# Tuning a minibinder against a rubrerythrin domain protein

The target was a bacterial rubrerythrin diiron-binding domain-containing protein.

Target sequence: MAKAKKKAAKPKKKATKSRKKVQQDLVANMKAWRKVEIASIASTGRVMEQTENPIVRLVMEIIQRDSHMHYRVQGWIADTLEGKSVSLTPDEVGAVWGMIEDHIKLEKKTLELADEALKAIGGAKGMLIQSYLLEYLMEDEKKHNLLLERLAAVQKGMYPYG

Starting minibinder, 78 residues: MSYRLMEYKGSIEFIEALLDEYEEDKEKSYKFVLRRRREEWEAIIEQFLKDYKGDDSPEAKELRKEAREVLKKLRKIR

Predicted starting complex, target first:
């Protein structure tokens, strides 16, 4: 009577990635992403060369300027992982926190204005381009608000309300 | 590297990468963008060179050398 044994599930012996390996992977990812940002410049430029439509050209320019900023951010991420330590200290954040709060109020006002403008349009005829551009502005203001909310959360997490 | 030096480094590298792509492949779209943004980018590089004139740190010296080369190439874009 032959008895075939089914192998039990293999014990998991794979170690978690080391911090050094995670850092190396992230740096490589940022460098690859920077190449895509550069390629984005050519891609958007080709579109701008092929049209005289000022709205399409404006949209391409927005993307190009974002690509420049993305490239800078990716460099910051890579450089700080490889050796340039950067931190948010309580004193540095606190020194400007009141001004940041004032700016957050301004950003909230911009969101209110964007929402009011989109509601006022409400599908009105002949305002398709304005609606398109206002939707862009709304999303960009939401992005600003998210960035500031995350900064506020970091600052508050370092100094819980007593 | 100081935080302020890092603010300029990414822009100088970005412009250099575009110039390198244009020089290698002569793709018109890189030149098109370089021409449209040339004055603005020249101003950024010139401000960096002014702000960091005389900074003897190795990082600032190296970036100034790179920036001068980039500025020279950028000024040739017509």
């Amino acid at each position: 009577m032959a008895k075939a044994k089914k192998k039990a599930a293999k014990p998991k012996k794979k170690a978690t990635k080391s911090r050094k390996k995670v850092q190396q992977d992230l740096v490589a990812n940022m460098k690859a992403w920077r190449k895509v940002e550069i390629a984005s410049i050519a891609s958007t430029g080709r579109v701008m060369e092929q049209t005289e439509n000022p709205i399409v050209r404006l949209v391409m320019e927005i993307i190009q300027r974002d690509s420049h900023m993305h490239y800078r951010v990716q460099g910051w991420i890579a450089d700080t992982l490889e050796g340039k330590s950067v931190s948010l200290t309580p004193d540095e954040v606190g020194a400007v926190w009141g001004m940041i709060e004032d700016h957050i109020k301004l950003e909230k006002k911009t969101l209110e204005l964007a929402d009011e403008a989109l509601k006022a349009i409400g599908g009105a005829k002949g305002m398709l381009i304005q609606s398109y551009l206002l939707e862009y502005l709304m999303e960009d203001e939401k992005k600003h608000n998210l960035l500031l909310e995350r900064l506020a959360a970091v600052q508050k997490g370092m100094y819980p309300y007593g | 590297m100081s935080y302020r030096l890092m603010e300029y480094k990414g822009s100088i590298e970005f412009i250099e990468a575009l110039l390198d792509e244009y020089e290698e492949d002569k793709e018109k779209s890189y030149k098109f963008v370089l021409r449209r943004r040339r004055e603005e980018w020249e101003a950024i590089i010139e401000q960096f060179l002014k702000d960091y004139k005389g900074d003897d740190s190795p990082e600032a010296k190296e970036l100034r050398k790179e920036a001068r080369e980039v500025l020279k190439k950028l000024r040739k874009i017509r």

Every structure and effect described here came from a computer model's prediction of the interface, and none was measured.

## 1. Y3F + M6R

With Y3F + M6R, the modelled interface deteriorated relative to the starting design. The binder's Y3, in a loop, had rested against target W76 and V86, while M6 in helix 1 also leaned on that tryptophan. The mutant could not be placed reliably on the target, so its contacts were unknown. Putting a charge in place of a greasy methionine may have disturbed this patch, though the loss of the tyrosine hydroxyl could also have mattered.

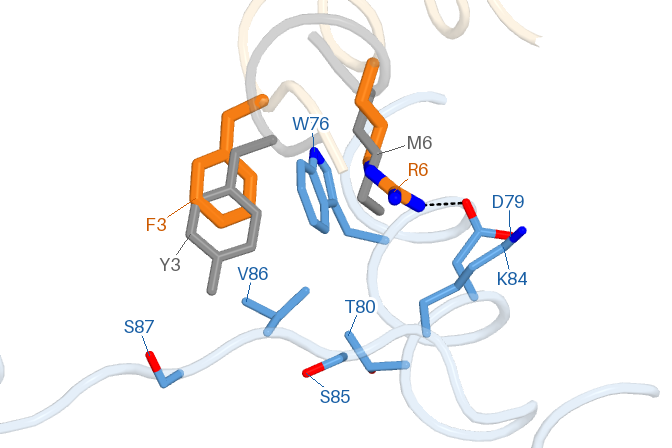
Y3F and M6R near target W76, K84 and V86, with old side chains in gray, new ones in orange and target residues in blue. In every panel, a dashed line is a polar contact in that particular model; only those that persist from model to model count as bonds in the text.

## 2. F14N + V33L + E59A

F14N + V33L + E59A was computed to be strongly unfavorable. In the starting design, F14 on helix 1 nestled among target I38, I41, H68 and Y71, V33 on helix 2 touched target I41, and E59 on helix 3 formed a salt bridge with target K84. No dependable binding arrangement emerged. A small, polar asparagine seems a poor substitute for a ring with such neighbors, but any of the mutations could have contributed.

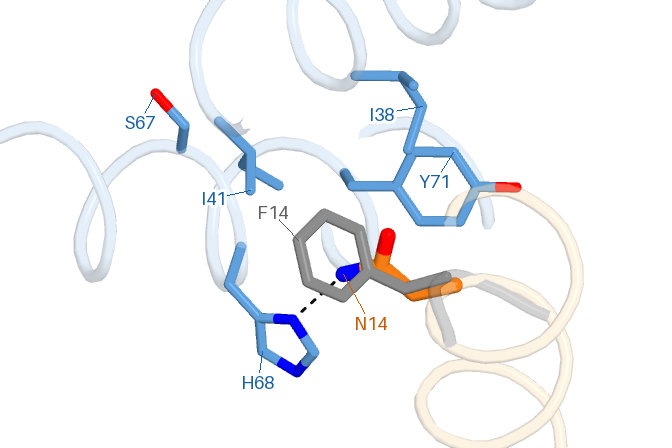
F14N among target I38, I41, S67, H68 and Y71.

## 3. S29F + R36E + R37H

The helix 2 mutations S29F + R36E + R37H made the modelled interface deteriorate sharply. S29 had sat tight against target A42, G45 and R46, hydrogen bonding to the target's R46 backbone and E49. The binder's R36 and R37 had lain near like charges, target R57 and R65. The mutant's position was uncertain, but a bulky phenylalanine may have lacked room, outweighing any relief from removing the arginines.

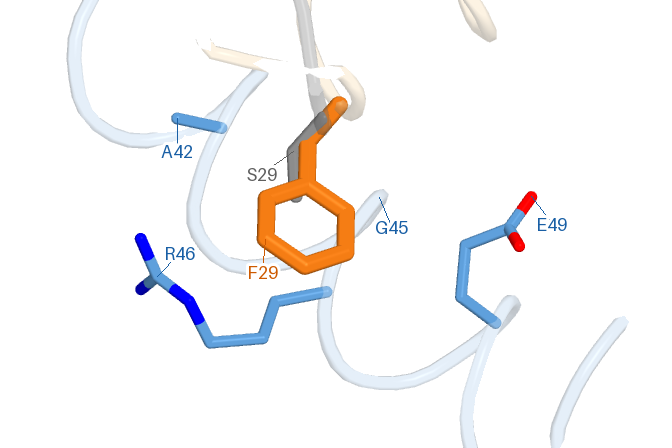
S29F facing target A42, G45, R46 and E49.

## 4. Y30K + V33H + R37I

Y30K + V33H + R37I, also on helix 2, came out as highly unfavorable in the calculation. Y30 had covered target I38, I41 and A42 and hydrogen bonded to the backbone of that I38. V33 had touched target I41, and R37 had lain against target R65. The model settled on no convincing complex. One plausible cause is that a flexible, charged lysine could not cover the nonpolar patch as the tyrosine had.

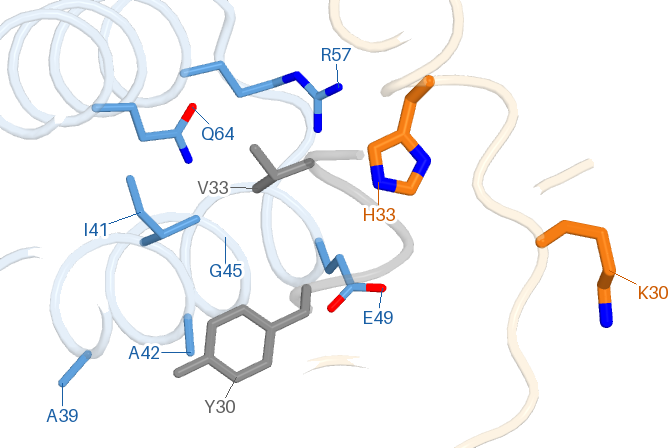
Y30K and V33H, laid onto the earlier design's pose, near target I41, A42, G45 and Q64.

## 5. M6Q + F14E + A17D

M6Q + F14E + A17D led to a large deterioration of the modelled interface. All three original helix 1 residues had made packing contacts: M6 with target W76, F14 with the cluster around target I41 and Y71, and A17 with target I38. Their polar replacements gave no trustworthy placement. Burying acidic groups is costly because they must shed water, which may explain the result.

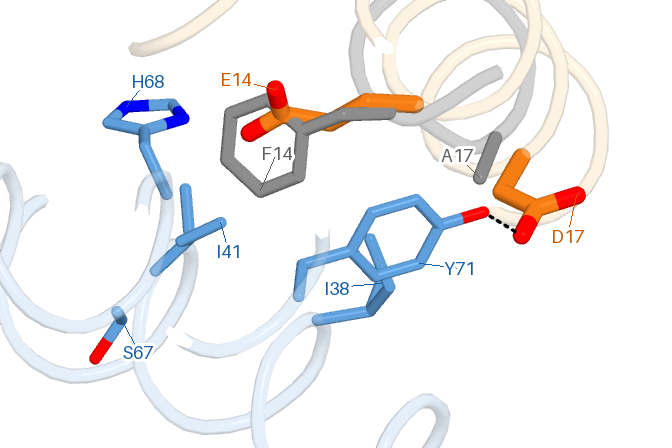
F14E and A17D beside target I38, I41, H68 and Y71.

## 6. K9M + A17L + E21D

The computed effect of K9M + A17L + E21D, all in helix 1, was very unfavorable. K9 had paired with target D79, A17 had rested on target I38, and E21 had just grazed the same isoleucine. Methionine cannot form that salt bridge, and leucine may have been too large for the alanine's space. With the mutant's orientation unresolved, both explanations remained tentative.

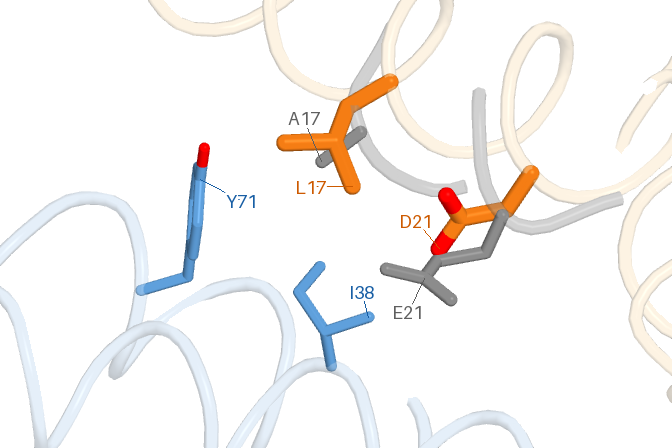
A17L and E21D with target I38 and Y71.

## 7. S29G + R36Y + R37Y

With S29G + R36Y + R37Y, the modelled interface improved greatly, and this mutant replaced the starting design as the best design so far. Y36 kept the contact with target M48 and added packing and a hydrogen bond with target E61. Y37 lay against target E61, Q64 and R65, hydrogen bonding to the glutamine. Neutral rings probably suited this surface because they could pack and hydrogen bond without being repelled by target R57 and R65.

G29 only brushed the serine's former partners. Nearby, the binder's E27 lost its salt bridge to target R46 while K28 gained a backbone hydrogen bond to it, and farther away M6 picked up target K84. The share owed to each mutation could not be separated.

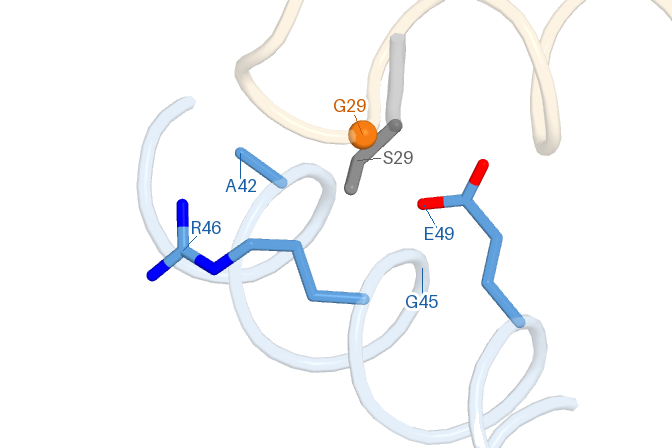
S29G opposite target A42, G45, R46 and E49.

## 8. G10E + E13M + Y30L

Added to the new best design so far, G10E + E13M + Y30L was computed to be strongly unfavorable. On helix 1, E10 gained a salt bridge with target R72 and a hydrogen bond to target W76, but M13 gave up the salt bridge to target R34. L30 reached only target A42, losing the tyrosine's hold on target I38. Polar links from binder E7, K9 and S11 to target R72, D79 and H68, respectively, also vanished. The new contacts apparently did not make up for those lost.

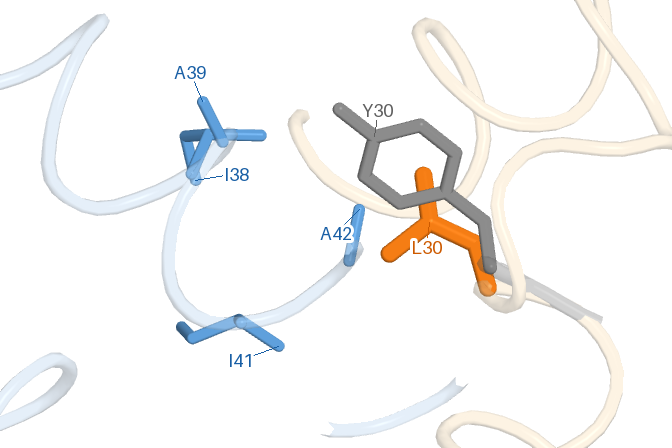
Y30L next to target I38, A39, I41 and A42.

## 9. L18I + E27D + K28R

L18I + E27D + K28R improved the modelled interface, and all three mutations were carried forward. On helix 1, I18 touched target I38 and I41, as the leucine had. In the loop, D27 made a salt bridge with target R46 where E27 had lacked a stable partner. R28, on helix 2, traded a backbone hydrogen bond to target R46 for a salt bridge with target E49.

Binder E21 also settled against target I38, while E7 lost its backbone hydrogen bond to target R72. Matching neighboring target charges with their opposites is a likely source of the gain, although no mutation was tested alone.

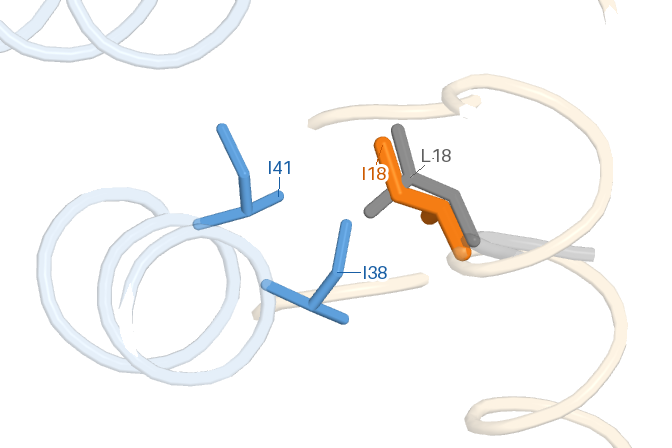
L18I against target I38 and I41.

## 10. D27W + Y30M

The modelled interface deteriorated badly with D27W + Y30M. W27 only skimmed target R46, with which the aspartate had formed a salt bridge. M30 kept target A42 but lost target I38 and I41, and the binder's I18 also slipped off target I38. Like leucine before it, methionine covered less of this patch than tyrosine, suggesting that hydrophobicity alone was not enough at position 30.

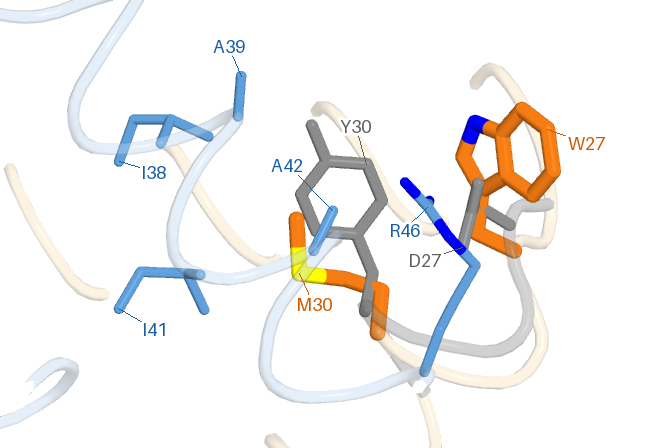
D27W and Y30M with target I38, I41, A42 and R46.

## 11. F14M + Y37W

For F14M + Y37W, the prediction was heavily unfavorable. M14 held on to target H68 and Y71 but no longer reached target I38, I41 or S67. Binder E21 and Y30 also lost contact with target I38 and I41, respectively. W37 preserved the hydrogen bond to target Q64 and lay against target E61 and R65, so the thinner packing around the isoleucines looked like the more probable cause.

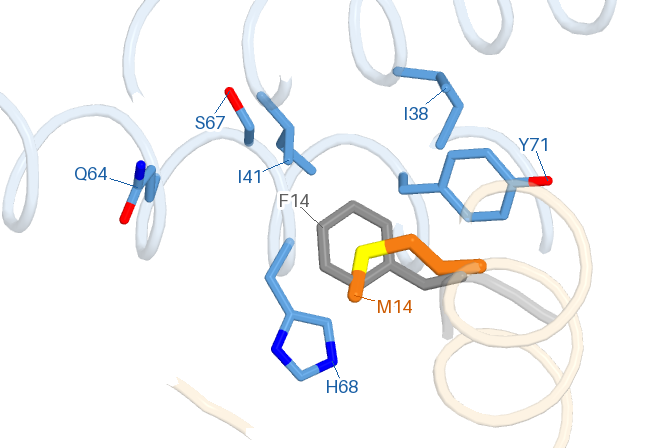
F14M amid target I38, I41, S67, H68 and Y71.

## 12. F14N + Y30N

F14N + Y30N caused a steep deterioration in the modelled interface. Both rings had pressed on target I38 and I41, one from each of the first two helices, and without them the model found no reliable way to seat the binder. Asparagines were presumably too short and too polar to cover this surface.

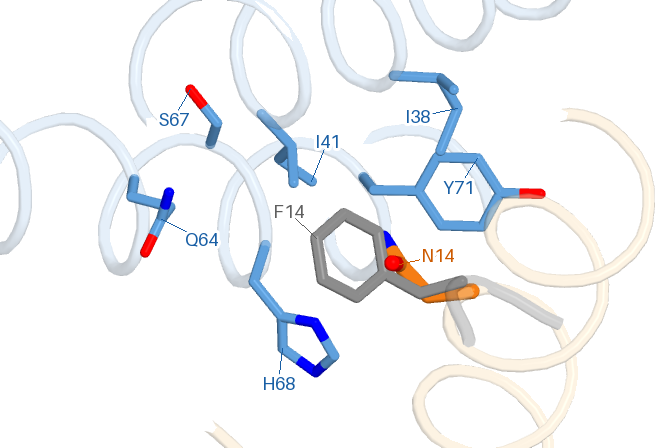
F14N with target I38, I41, Q64, H68 and Y71.

## 13. Y3F + F14W + I44Q

Y3F + F14W + I44Q was computed to be unfavorable. W14 retained all the phenylalanine's partners and added target E37, while F3 touched target W76 as well as V86. On helix 2, Q44 lost only the isoleucine's glancing contact with target H68. The contacts did not explain the decline, a reminder that touching more residues need not mean a better fit.

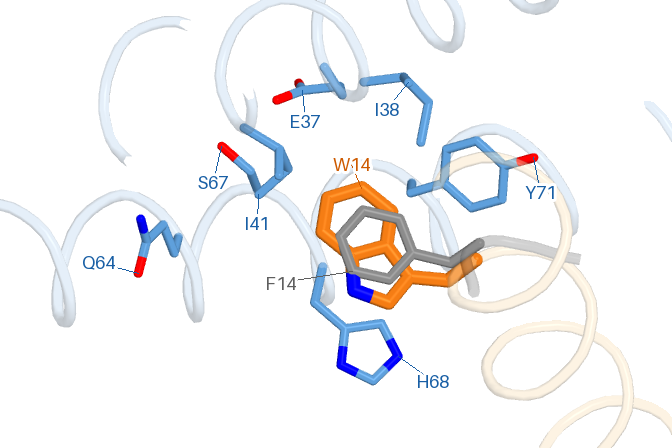
F14W surrounded by target E37, I38, I41, H68 and Y71.

## 14. K31R + R38Q + E39P

K31R + R38Q + E39P left the modelled interface essentially unchanged, and the mutations were not kept. None of these helix 2 positions had a consistent contact with the target before or after, which probably accounts for the indifference. Proline usually strains a helix, however, and this result does not establish that the fold would tolerate it.

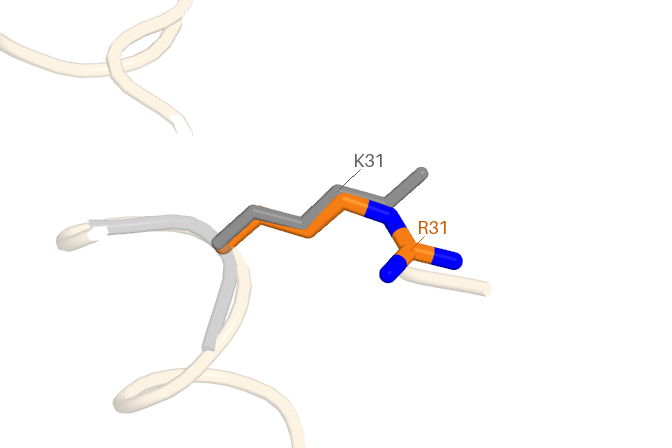
K31R, with no target residue near enough to be drawn.

## 15. M1Q + I18V + F32H

Under M1Q + I18V + F32H, the modelled interface deteriorated substantially. At the binder's N terminus, Q1 lost a backbone hydrogen bond to target K84. The shorter V18 reached target I41 but not I38, and H32 on helix 2 kept target M48 and E49 but not R57. The salt bridge from binder K9 to target D79 disappeared too. Several modest losses may have added up.

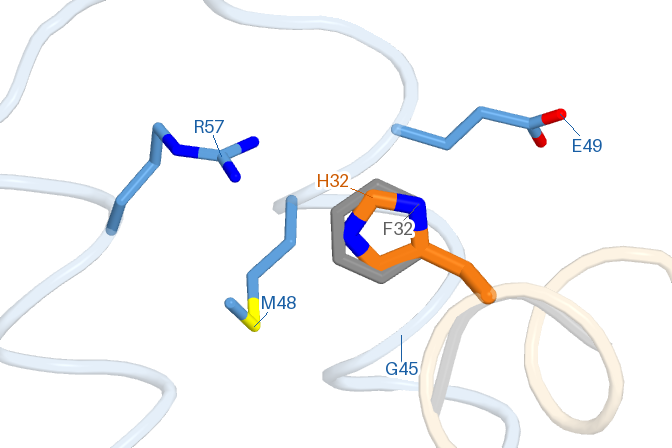
F32H near target G45, M48, E49 and R57.

## 16. D27E + Y36R + Y37R

D27E + Y36R + Y37R restored three starting residues and was computed to be very unfavorable. E27 maintained the salt bridge with target R46, and both arginines formed salt bridges with target E61. However, they again sat close to the positive charges of target R57 and R65. Repulsion and the loss of the rings plausibly outweighed the new pairings. Because G29 was still present, this supported a role for the tyrosines in the gain seen with mutant 7.

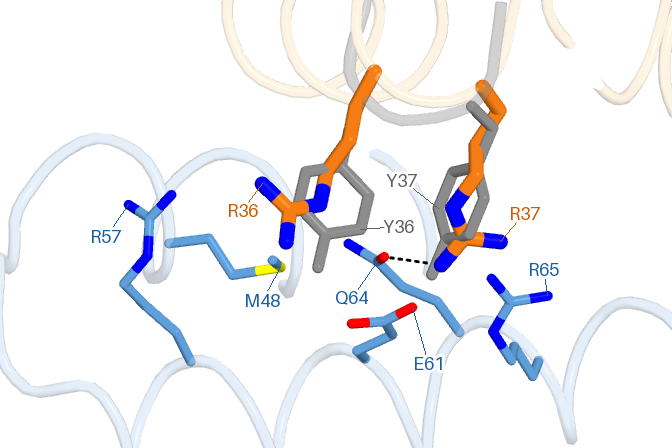
Y36R and Y37R facing target M48, R57, E61, Q64 and R65.

## 17. D25T + V33S

D25T + V33S was computed to be favorable, and both mutations were kept. V33 had simply rested on target I41, whereas S33 hydrogen bonded to that residue's backbone and to target Q64. Binder Y30 also regained its hydrogen bond to the backbone of target I38. Position 25, in helix 1, had no lasting target contact either way, making the serine the likelier contributor. A small hydroxyl group may fit here better than the leucine or histidine tried earlier, though those came with other potentially damaging mutations.

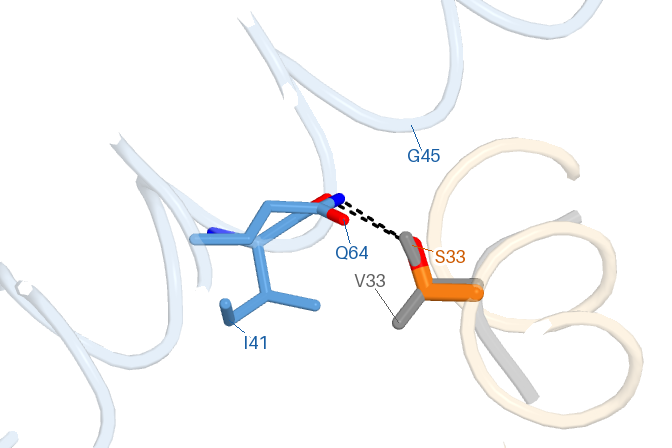
V33S beside target I41, G45 and Q64.

## The final design

Mutant 17 was the best overall, with a modelled interface greatly improved over the start. It carried L18I + D25T + E27D + K28R + S29G + V33S + R36Y + R37Y.

Final sequence: MSYRLMEYKGSIEFIEAILDEYEETKDRGYKFSLRYYREEWEAIIEQFLKDYKGDDSPEAKELRKEAREVLKKLRKIR

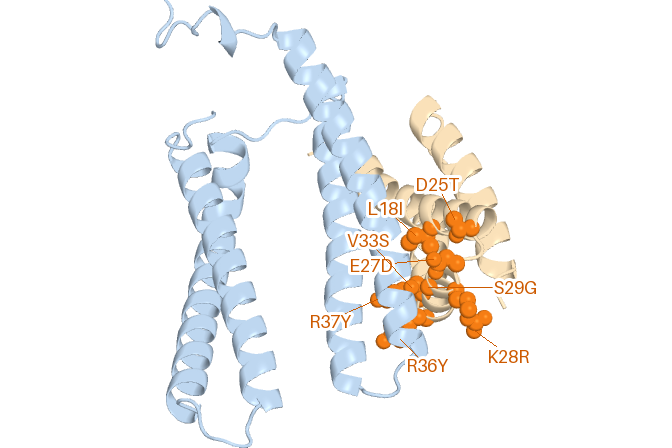
The whole final complex, with the target in pale blue, the binder in pale orange and side chains that differ from the start as orange spheres.

## What this target wants from a binder

The predictions favored an aromatic core over target I38 and I41, supplied by binder F14 and Y30 and flanked by a small A17 and a branched I18. Every mutant that replaced either ring fared worse, even with tryptophan at position 14. Since mutations always came in groups, preferences at single positions remain inferences.

Along helix 2, the model favored tyrosines at 36 and 37, which combined packing with hydrogen bonds to target E61 and Q64, alongside F32 against target M48. It preferred small residues at 29 and 33: glycine facing target G45, and serine within reach of the target's I41 backbone and Q64.

Around this core, the favored design matched charges, pairing binder K9, E13, D27, R28 and E40 with target D79, R34, R46, E49 and R65, respectively. It also kept M6 against target W76 and S11 hydrogen bonded to target H68.

The predictions argued against charged, small polar or aliphatic replacements for the core rings, bulk at position 29, and arginines at 36 and 37 beside target R57 and R65. They also disfavored mutants that traded an existing salt bridge for a hydrophobic side chain.